# Design review: an antibody Fv against a Xanthomonadaceae YfiR family protein

Target, a YfiR family protein from Xanthomonadaceae: MATPAWAQVEEAALKAAFVYNIVAFSNWNRGGSADTLVICANTRSSLDAALVDLGGRRIGQRRIAVRRNTGYAGCDVLVHAGDAKPKPADAATLIICDGCQLPDGVSAVALVREGNRIRFDVDTGSVAVAGISLSSQLLRLARQVL

Starting Fv, numbered sequentially along each chain: VH: QVQLQESGPGLVKPSETLSLTCTVSGFSIDFVLLHWVRQAPGKGLEWLGVILGNVFTQYNTPFTSRLTISVDTSKNQFSLKLSSVTAADTAVYYCAREIIGYFDHWGQGTLVTVSS VL: EIVLTQSPDFQSVTPKEKVTITCRASQSGKYGMHWYQQKPDQSPKLLIKHASTLVSGIPSRFSGSGSGTDFTLTINSLEAEDAATYYCQQYNNRSDTFGQGTKLEIK

Modelled complex:
Amino acid sequence: MATPAWAQVEEAALKAAFVYNIVAFSNWNRGGSADTLVICANTRSSLDAALVDLGGRRIGQRRIAVRRNTGYAGCDVLVHAGDAKPKPADAATLIICDGCQLPDGVSAVALVREGNRIRFDVDTGSVAVAGISLSSQLLRLARQVL
Amino acid sequence: QVQLQESGPGLVKPSETLSLTCTVSGFSIDFVLLHWVRQAPGKGLEWLGVILGNVFTQYNTPFTSRLTISVDTSKNQFSLKLSSVTAADTAVYYCAREIIGYFDHWGQGTLVTVSS
Amino acid sequence: EIVLTQSPDFQSVTPKEKVTITCRASQSGKYGMHWYQQKPDQSPKLLIKHASTLVSGIPSRFSGSGSGTDFTLTINSLEAEDAATYYCQQYNNRSDTFGQGTKLEIK
């Protein structure tokens, strides 16, 4: 059965909300006084458009800026297609895949479909490499923690 | 499809606790911002509070001493308790899902009357 | 603390006319304004998100505009089914605020 176009738009919006919540409720250990948190959207799907709606929202003292159709450099967060294999551009980039299976060697978080629900999986080693930490309460909400 | 539905007693006596449950389907409530909003008869919408799993709650300032919002993930439900009610708490109570600053799905609403 | 003030509170309108409803925020929010329609005895329904993005399934006669503190919902050719109360809403600093509502009735 084909998924209606309105359901695809709603699912993309929910995934973007998951990205925001993961980022907003994480602890960022980066130094400096940057006032912008850069999310690079490179999923080549309706999720890219949904992620743009995060622009201007705050994460602590920083505001989110969303970039589309960029390379993998200069990103605090990179959201990529599950079948892509981005090479790590910066050690401090949180890499989130849409629809991959962890571990994949690069992604810290995978957005996954479980029946009619959206969930997320976490690779804690990759989270640590990105220079952030997730609380035990947040990790208990994940489908899988590796 | 996404659905939210409020349930609970329609009549509550003054000074008692108003207790409502919102049951959701079509999504998991574990990691989604969920809100309570009410509407007194003939009046506008009033935001009460928000919950995100066991991670975050926030209440509208006038309600901080009386309001508790909680979640039961095993039942895909979240709830509202409002203590020490008066006639001013008579309203239709809605649960709603937030995506990114907006409410994309609302429950049907349930009227709660506070009357002796 | 953001206060949203809508204008007008009430308007009696003729079908096919253009209707404009405004919402003014007491401070500039960084997010766009969201608009809801509520018919009698129904829950609110989202029409416009982020000031100007029409929600899927909403008729194209509805549009939104504005930035900063001043926002507008427009109905370009009113239909009888559009008689309802309209609310603006803005998220600010982890809290939500609604305007007081604008009731439209058909002449």

All structures and outcomes here come from a model's predictions, and none has been measured.

## Variant 1: VH F31M, F56Y, I100F and VL K30N

This variant ranks far lower than the starting design, which remains the baseline. The model cannot place it reliably, so only the old contacts offer clues. VH F31 sits in a largely hydrophobic pocket formed by target F18, N21, I22, F120, L138 and L141, while VH I100 lies against target A16, A17, D53, L54 and R57. Reshaping either side chain may spoil the fit, though the changes beside target F25 and R63 could also contribute.

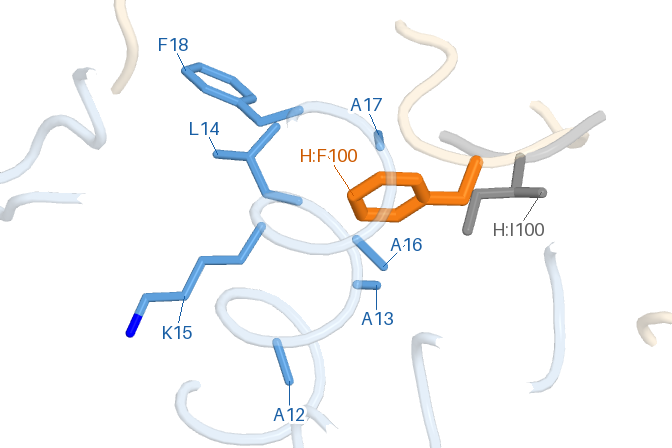
VH I100F overlaid on the baseline pose near target A13, A16 and A17, with the old side chain gray, the new one orange and target residues blue. These views use one predicted model apiece and draw its polar contacts as dashes; the description keeps to bonds found in a majority of the models.

## Variant 2: VH S28G and VL K30D

The pair is predicted to improve binding greatly and becomes the baseline. VL K30 holds a positive charge against target R63; aspartate removes that likely repulsion and makes a backbone hydrogen bond with the same arginine. VH G28 gives up serine's packing against target R117, but nearby VH D30 gains a salt bridge to it. Either adjustment could account for the gain.

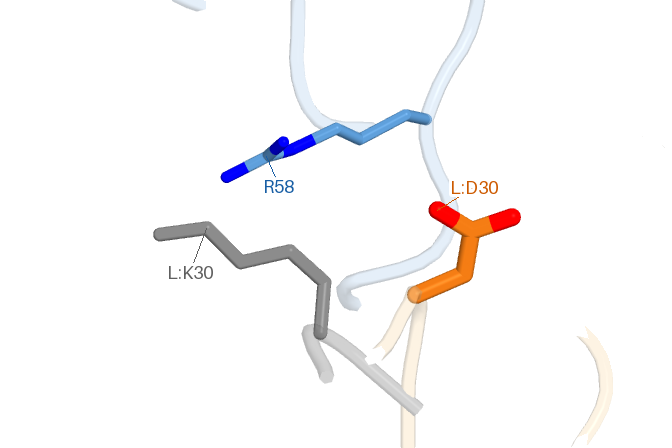
VL K30D near target R58, with the earlier binder overlaid on the new pose.

## Variant 3: VH F31V, V55L, R97L and VL Y31I

By the model, this combination is much less likely to bind. No dependable pose emerges. Valine is probably too short to fill the VH F31 pocket, and isoleucine lacks the hydroxyl of VL Y31, which hydrogen-bonds to target R57. These effects cannot be separated from the other changes.

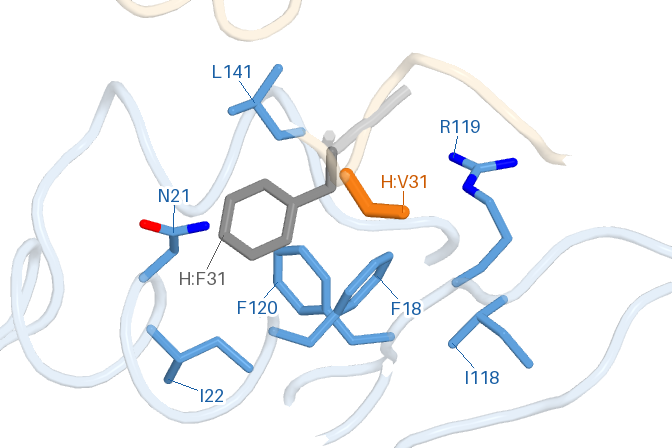
VH F31V superimposed on the baseline pose among target F18, N21, I22, F120 and L141.

## Variant 4: VH D30G, G53N, V55A and VL Y31A

Predicted binding is essentially unchanged, and the baseline stays. VH G30 loses the salt bridge to target R117, VH A55 only grazes target Q137 and L141, and VL A31 loses its hold on target R57. New packing between VH N53 and target L141 may compensate, or the lost contacts may simply contribute little.

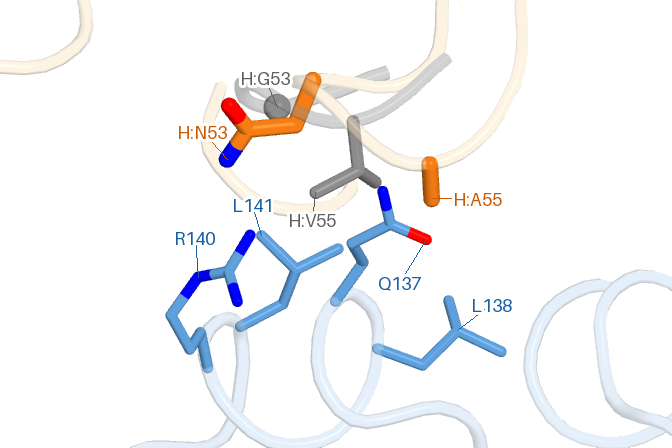
VH V55A and G53N beside target Q137, L138, R140 and L141.

## Variant 5: VH G28L, I29V, G53R and I99L

These changes are computed to be strongly unfavorable. VH L28 now rests on target R117, and VH D30 loses its contacts with target R117 and R119. VH V29 and R53 make little or no contact, while VH L99 retains packing against target A13 and L14. Since variant 4 tolerates losing the VH D30 interactions, the contacts do not readily explain so large a drop.

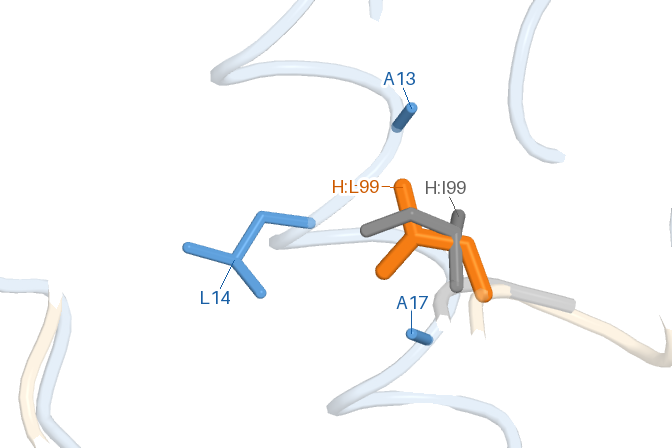
VH I99L beside target A13, L14 and A17.

## Variant 6: VH F31N and V55A

The Fv is predicted to bind far more weakly. VH N31 touches target F18 and hydrogen-bonds to the backbone of target I118, but leaves the rest of the pocket. The salt bridge from VH E98 to target R57 also disappears. VH A55 still contacts target Q137 and L141 and is tolerated in variant 4, making the lost aromatic ring the likelier cause.

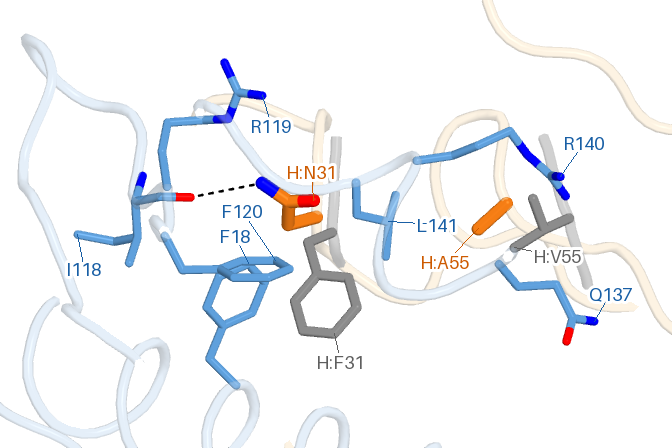
VH F31N and V55A with target F18, I118, F120, Q137 and L141.

## Variant 7: VH D30Y and I99R

Together these are predicted to impair binding severely, and the model settles on no pose. In the baseline, VH I99 covers target A13 and L14, a nonpolar helical surface that probably suits a charged arginine poorly. Tyrosine at VH 30 also replaces the charge paired with target R117 with a bulky ring.

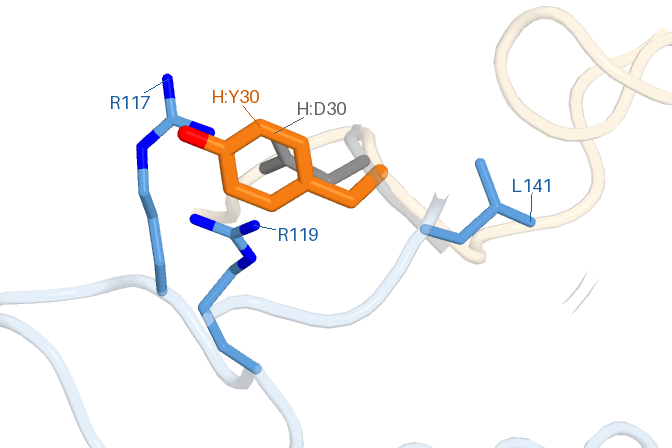
VH D30Y overlaid on the baseline pose near target R117, R119 and L141.

## Variant 8: VH V32K and I100D

This variant ranks lower than the baseline and adopts a different pose. VH V32 had covered target L14, and VH I100 the patch around target A17 and L54; neither replacement keeps a stable contact. Burying charges there is probably costly, and target D53 may repel the new aspartate.

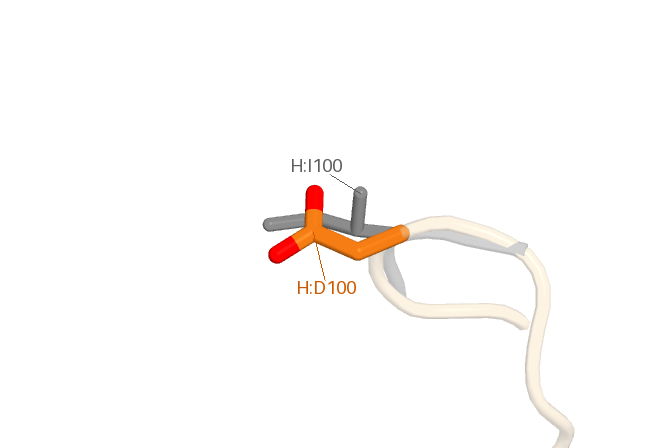
VH I100D with the earlier binder overlaid on the new pose and no target residue near enough to draw.

## Variant 9: VH F31W and G53L

The computed effect is highly unfavorable, with no trustworthy pose to inspect. Tryptophan preserves aromatic character but may be too large for the VH F31 pocket. Leucine at VH 53 adds bulk near target L141, on the same pocket's edge, so crowding could come from either change.

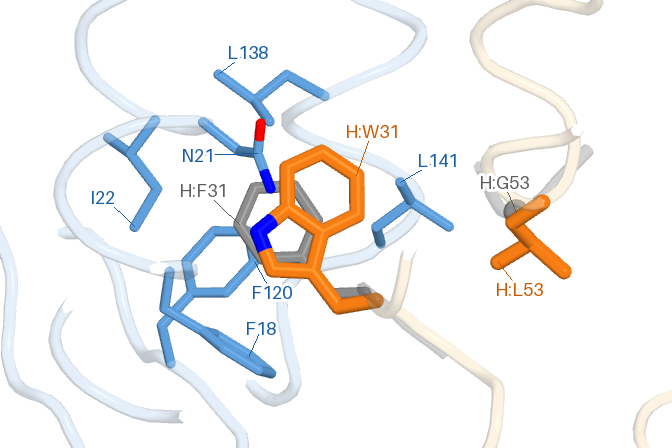
VH F31W and G53L with target F18, N21, I22, F120, L138 and L141.

## Variant 10: VH F31N and VL Y91H

Binding is predicted to weaken. VH N31 reaches only target F18 and F120, and VL H91 loses the tyrosine's hydrogen bond and packing with target R57. VL R94 gains contact with target F25, apparently too little to offset those losses.

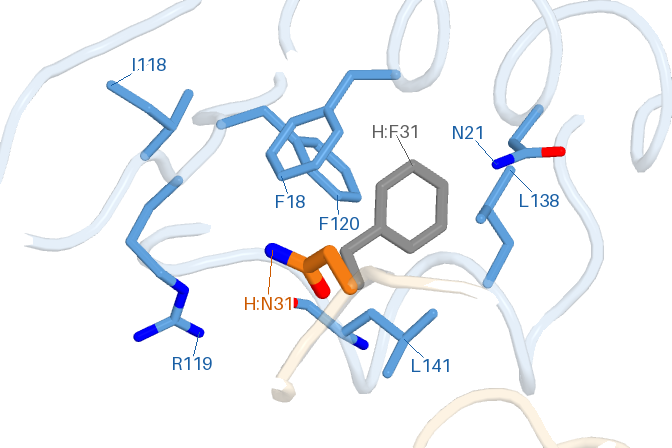
VH F31N among target F18, N21, F120, L138 and L141.

## Variant 11: VH L33I, E98D, G101A and VL K49N

This set ranks far below the baseline, and its placement is uncertain. Baseline salt bridges are at stake: VH E98 with target R57, and framework residue VL K49 with target D53. Aspartate shortens the reach of the former and asparagine removes the charge of the latter, which may explain the decline.

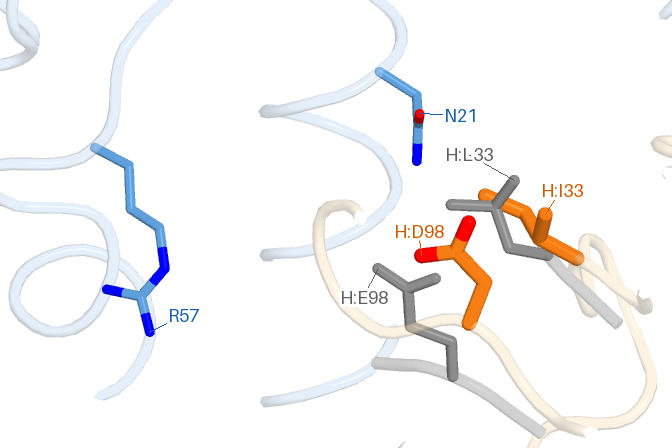
VH L33I and E98D near target N21 and R57.

## Variant 12: VH V32L, N54Y and VL D30E, Y31T

This variant is predicted to bind more tightly, and all its changes enter the baseline. VH L32 keeps target L14 and extends to F18. VH Y54 lies against target R140 and L141, where asparagine made scant contact. VL E30 trades the backbone hydrogen bond with target R63 for a salt bridge, packing and a hydrogen bond to the backbone at target R58, while VL T31 still rests on target R57. Longer side chains plausibly reach more complementary surface, but no single change can take the credit.

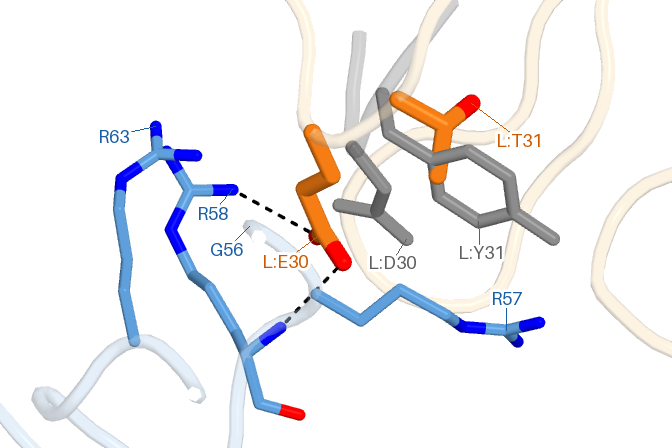
VL D30E and Y31T beside target G56, R57, R58 and R63.

## Variant 13: VH L32G, F56L, E98D and I99L

Against the new baseline, the model finds this variant much less likely to bind and gives it no reliable pose. Glycine removes the side chain covering target L14 and F18, and VH F56L removes the ring against target F25. The other changes may disturb the salt bridge to target R57 and the fit against target A13 and L14.

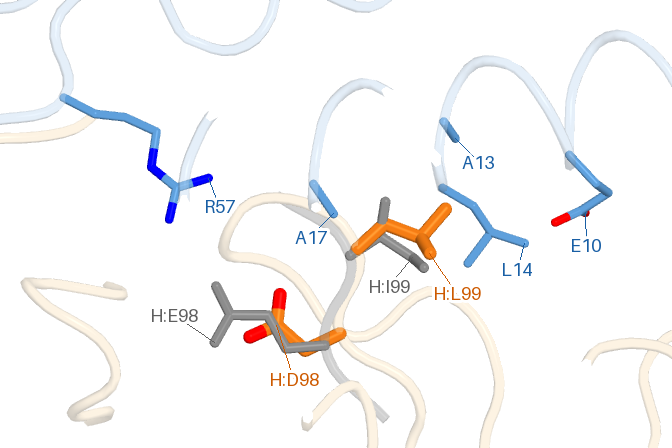
VH I99L and E98D with target E10, A13, L14, A17 and R57.

## Variant 14: VH F31N, G101R and VL T31S, R94Y

A large impairment of binding is predicted. Without a credible pose, the causes remain inferences: asparagine again takes the ring out of the VH F31 pocket, and VH R101 introduces bulk and positive charge near target R57.

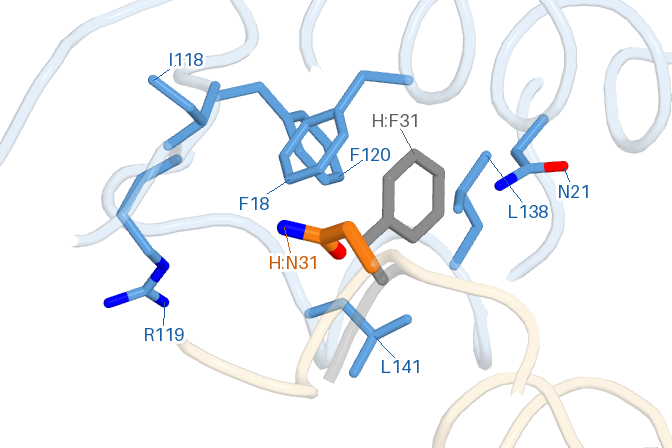
VH F31N with target F18, N21, F120, L138 and L141.

## Variant 15: VH V55N and E98D

The pair is computed to be very unfavorable, leaving the baseline in place. VH V55 sits against target Q137 and L138, whereas the polar asparagine only brushes Q137. VH D98 loses the salt bridge to target R57 despite keeping its charge, suggesting that glutamate's extra length matters.

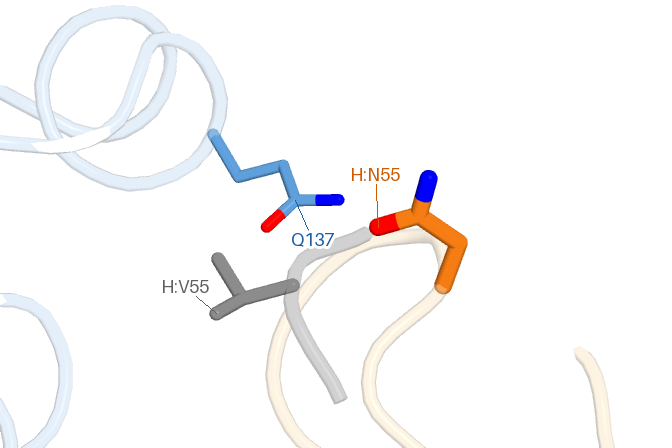
VH V55N near target Q137, with the earlier binder overlaid on the new pose.

## The resulting design

Variant 12 is the best overall and ranks far higher than the start. It carries VH S28G, V32L and N54Y, with VL K30E (by way of aspartate) and Y31T.

Final Fv: VH: QVQLQESGPGLVKPSETLSLTCTVSGFGIDFLLLHWVRQAPGKGLEWLGVILGYVFTQYNTPFTSRLTISVDTSKNQFSLKLSSVTAADTAVYYCAREIIGYFDHWGQGTLVTVSS VL: EIVLTQSPDFQSVTPKEKVTITCRASQSGETGMHWYQQKPDQSPKLLIKHASTLVSGIPSRFSGSGSGTDFTLTINSLEAEDAATYYCQQYNNRSDTFGQGTKLEIK

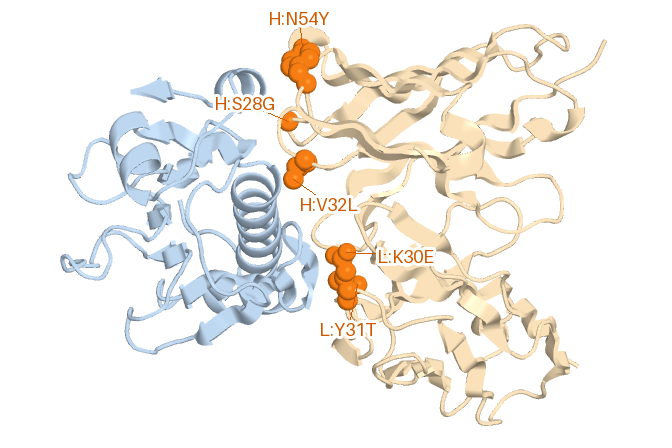
The whole final complex, with the target pale blue, the binder pale orange and side chains that differ from the start as orange spheres.

## What this target wants from a binder

The predictions favor a closely fitted hydrophobic center, although changes always come in groups, so each positional preference is an inference. Phenylalanine at VH 31 fills the pocket around target F18, F120 and L141, and isoleucines at VH 99 and 100 cover the helix from target A13 to A17. VH L32, Y54 and V55 extend this packing, while VH L52 and F56 cover target F25.

Around that center, the predictions favor acidic side chains long enough to reach the target's arginines: VH E98 for R57, supported by packing from VL Y91, and VL E30 for R58. VH D30 pairs with target R117 and R119 but, like the side chain at VL 31, appears more dispensable.

The modelled results argue against replacing VH F31, putting charges at VH 32, 99 or 100, shortening VH E98, or facing target R57 and R63 with positive side chains.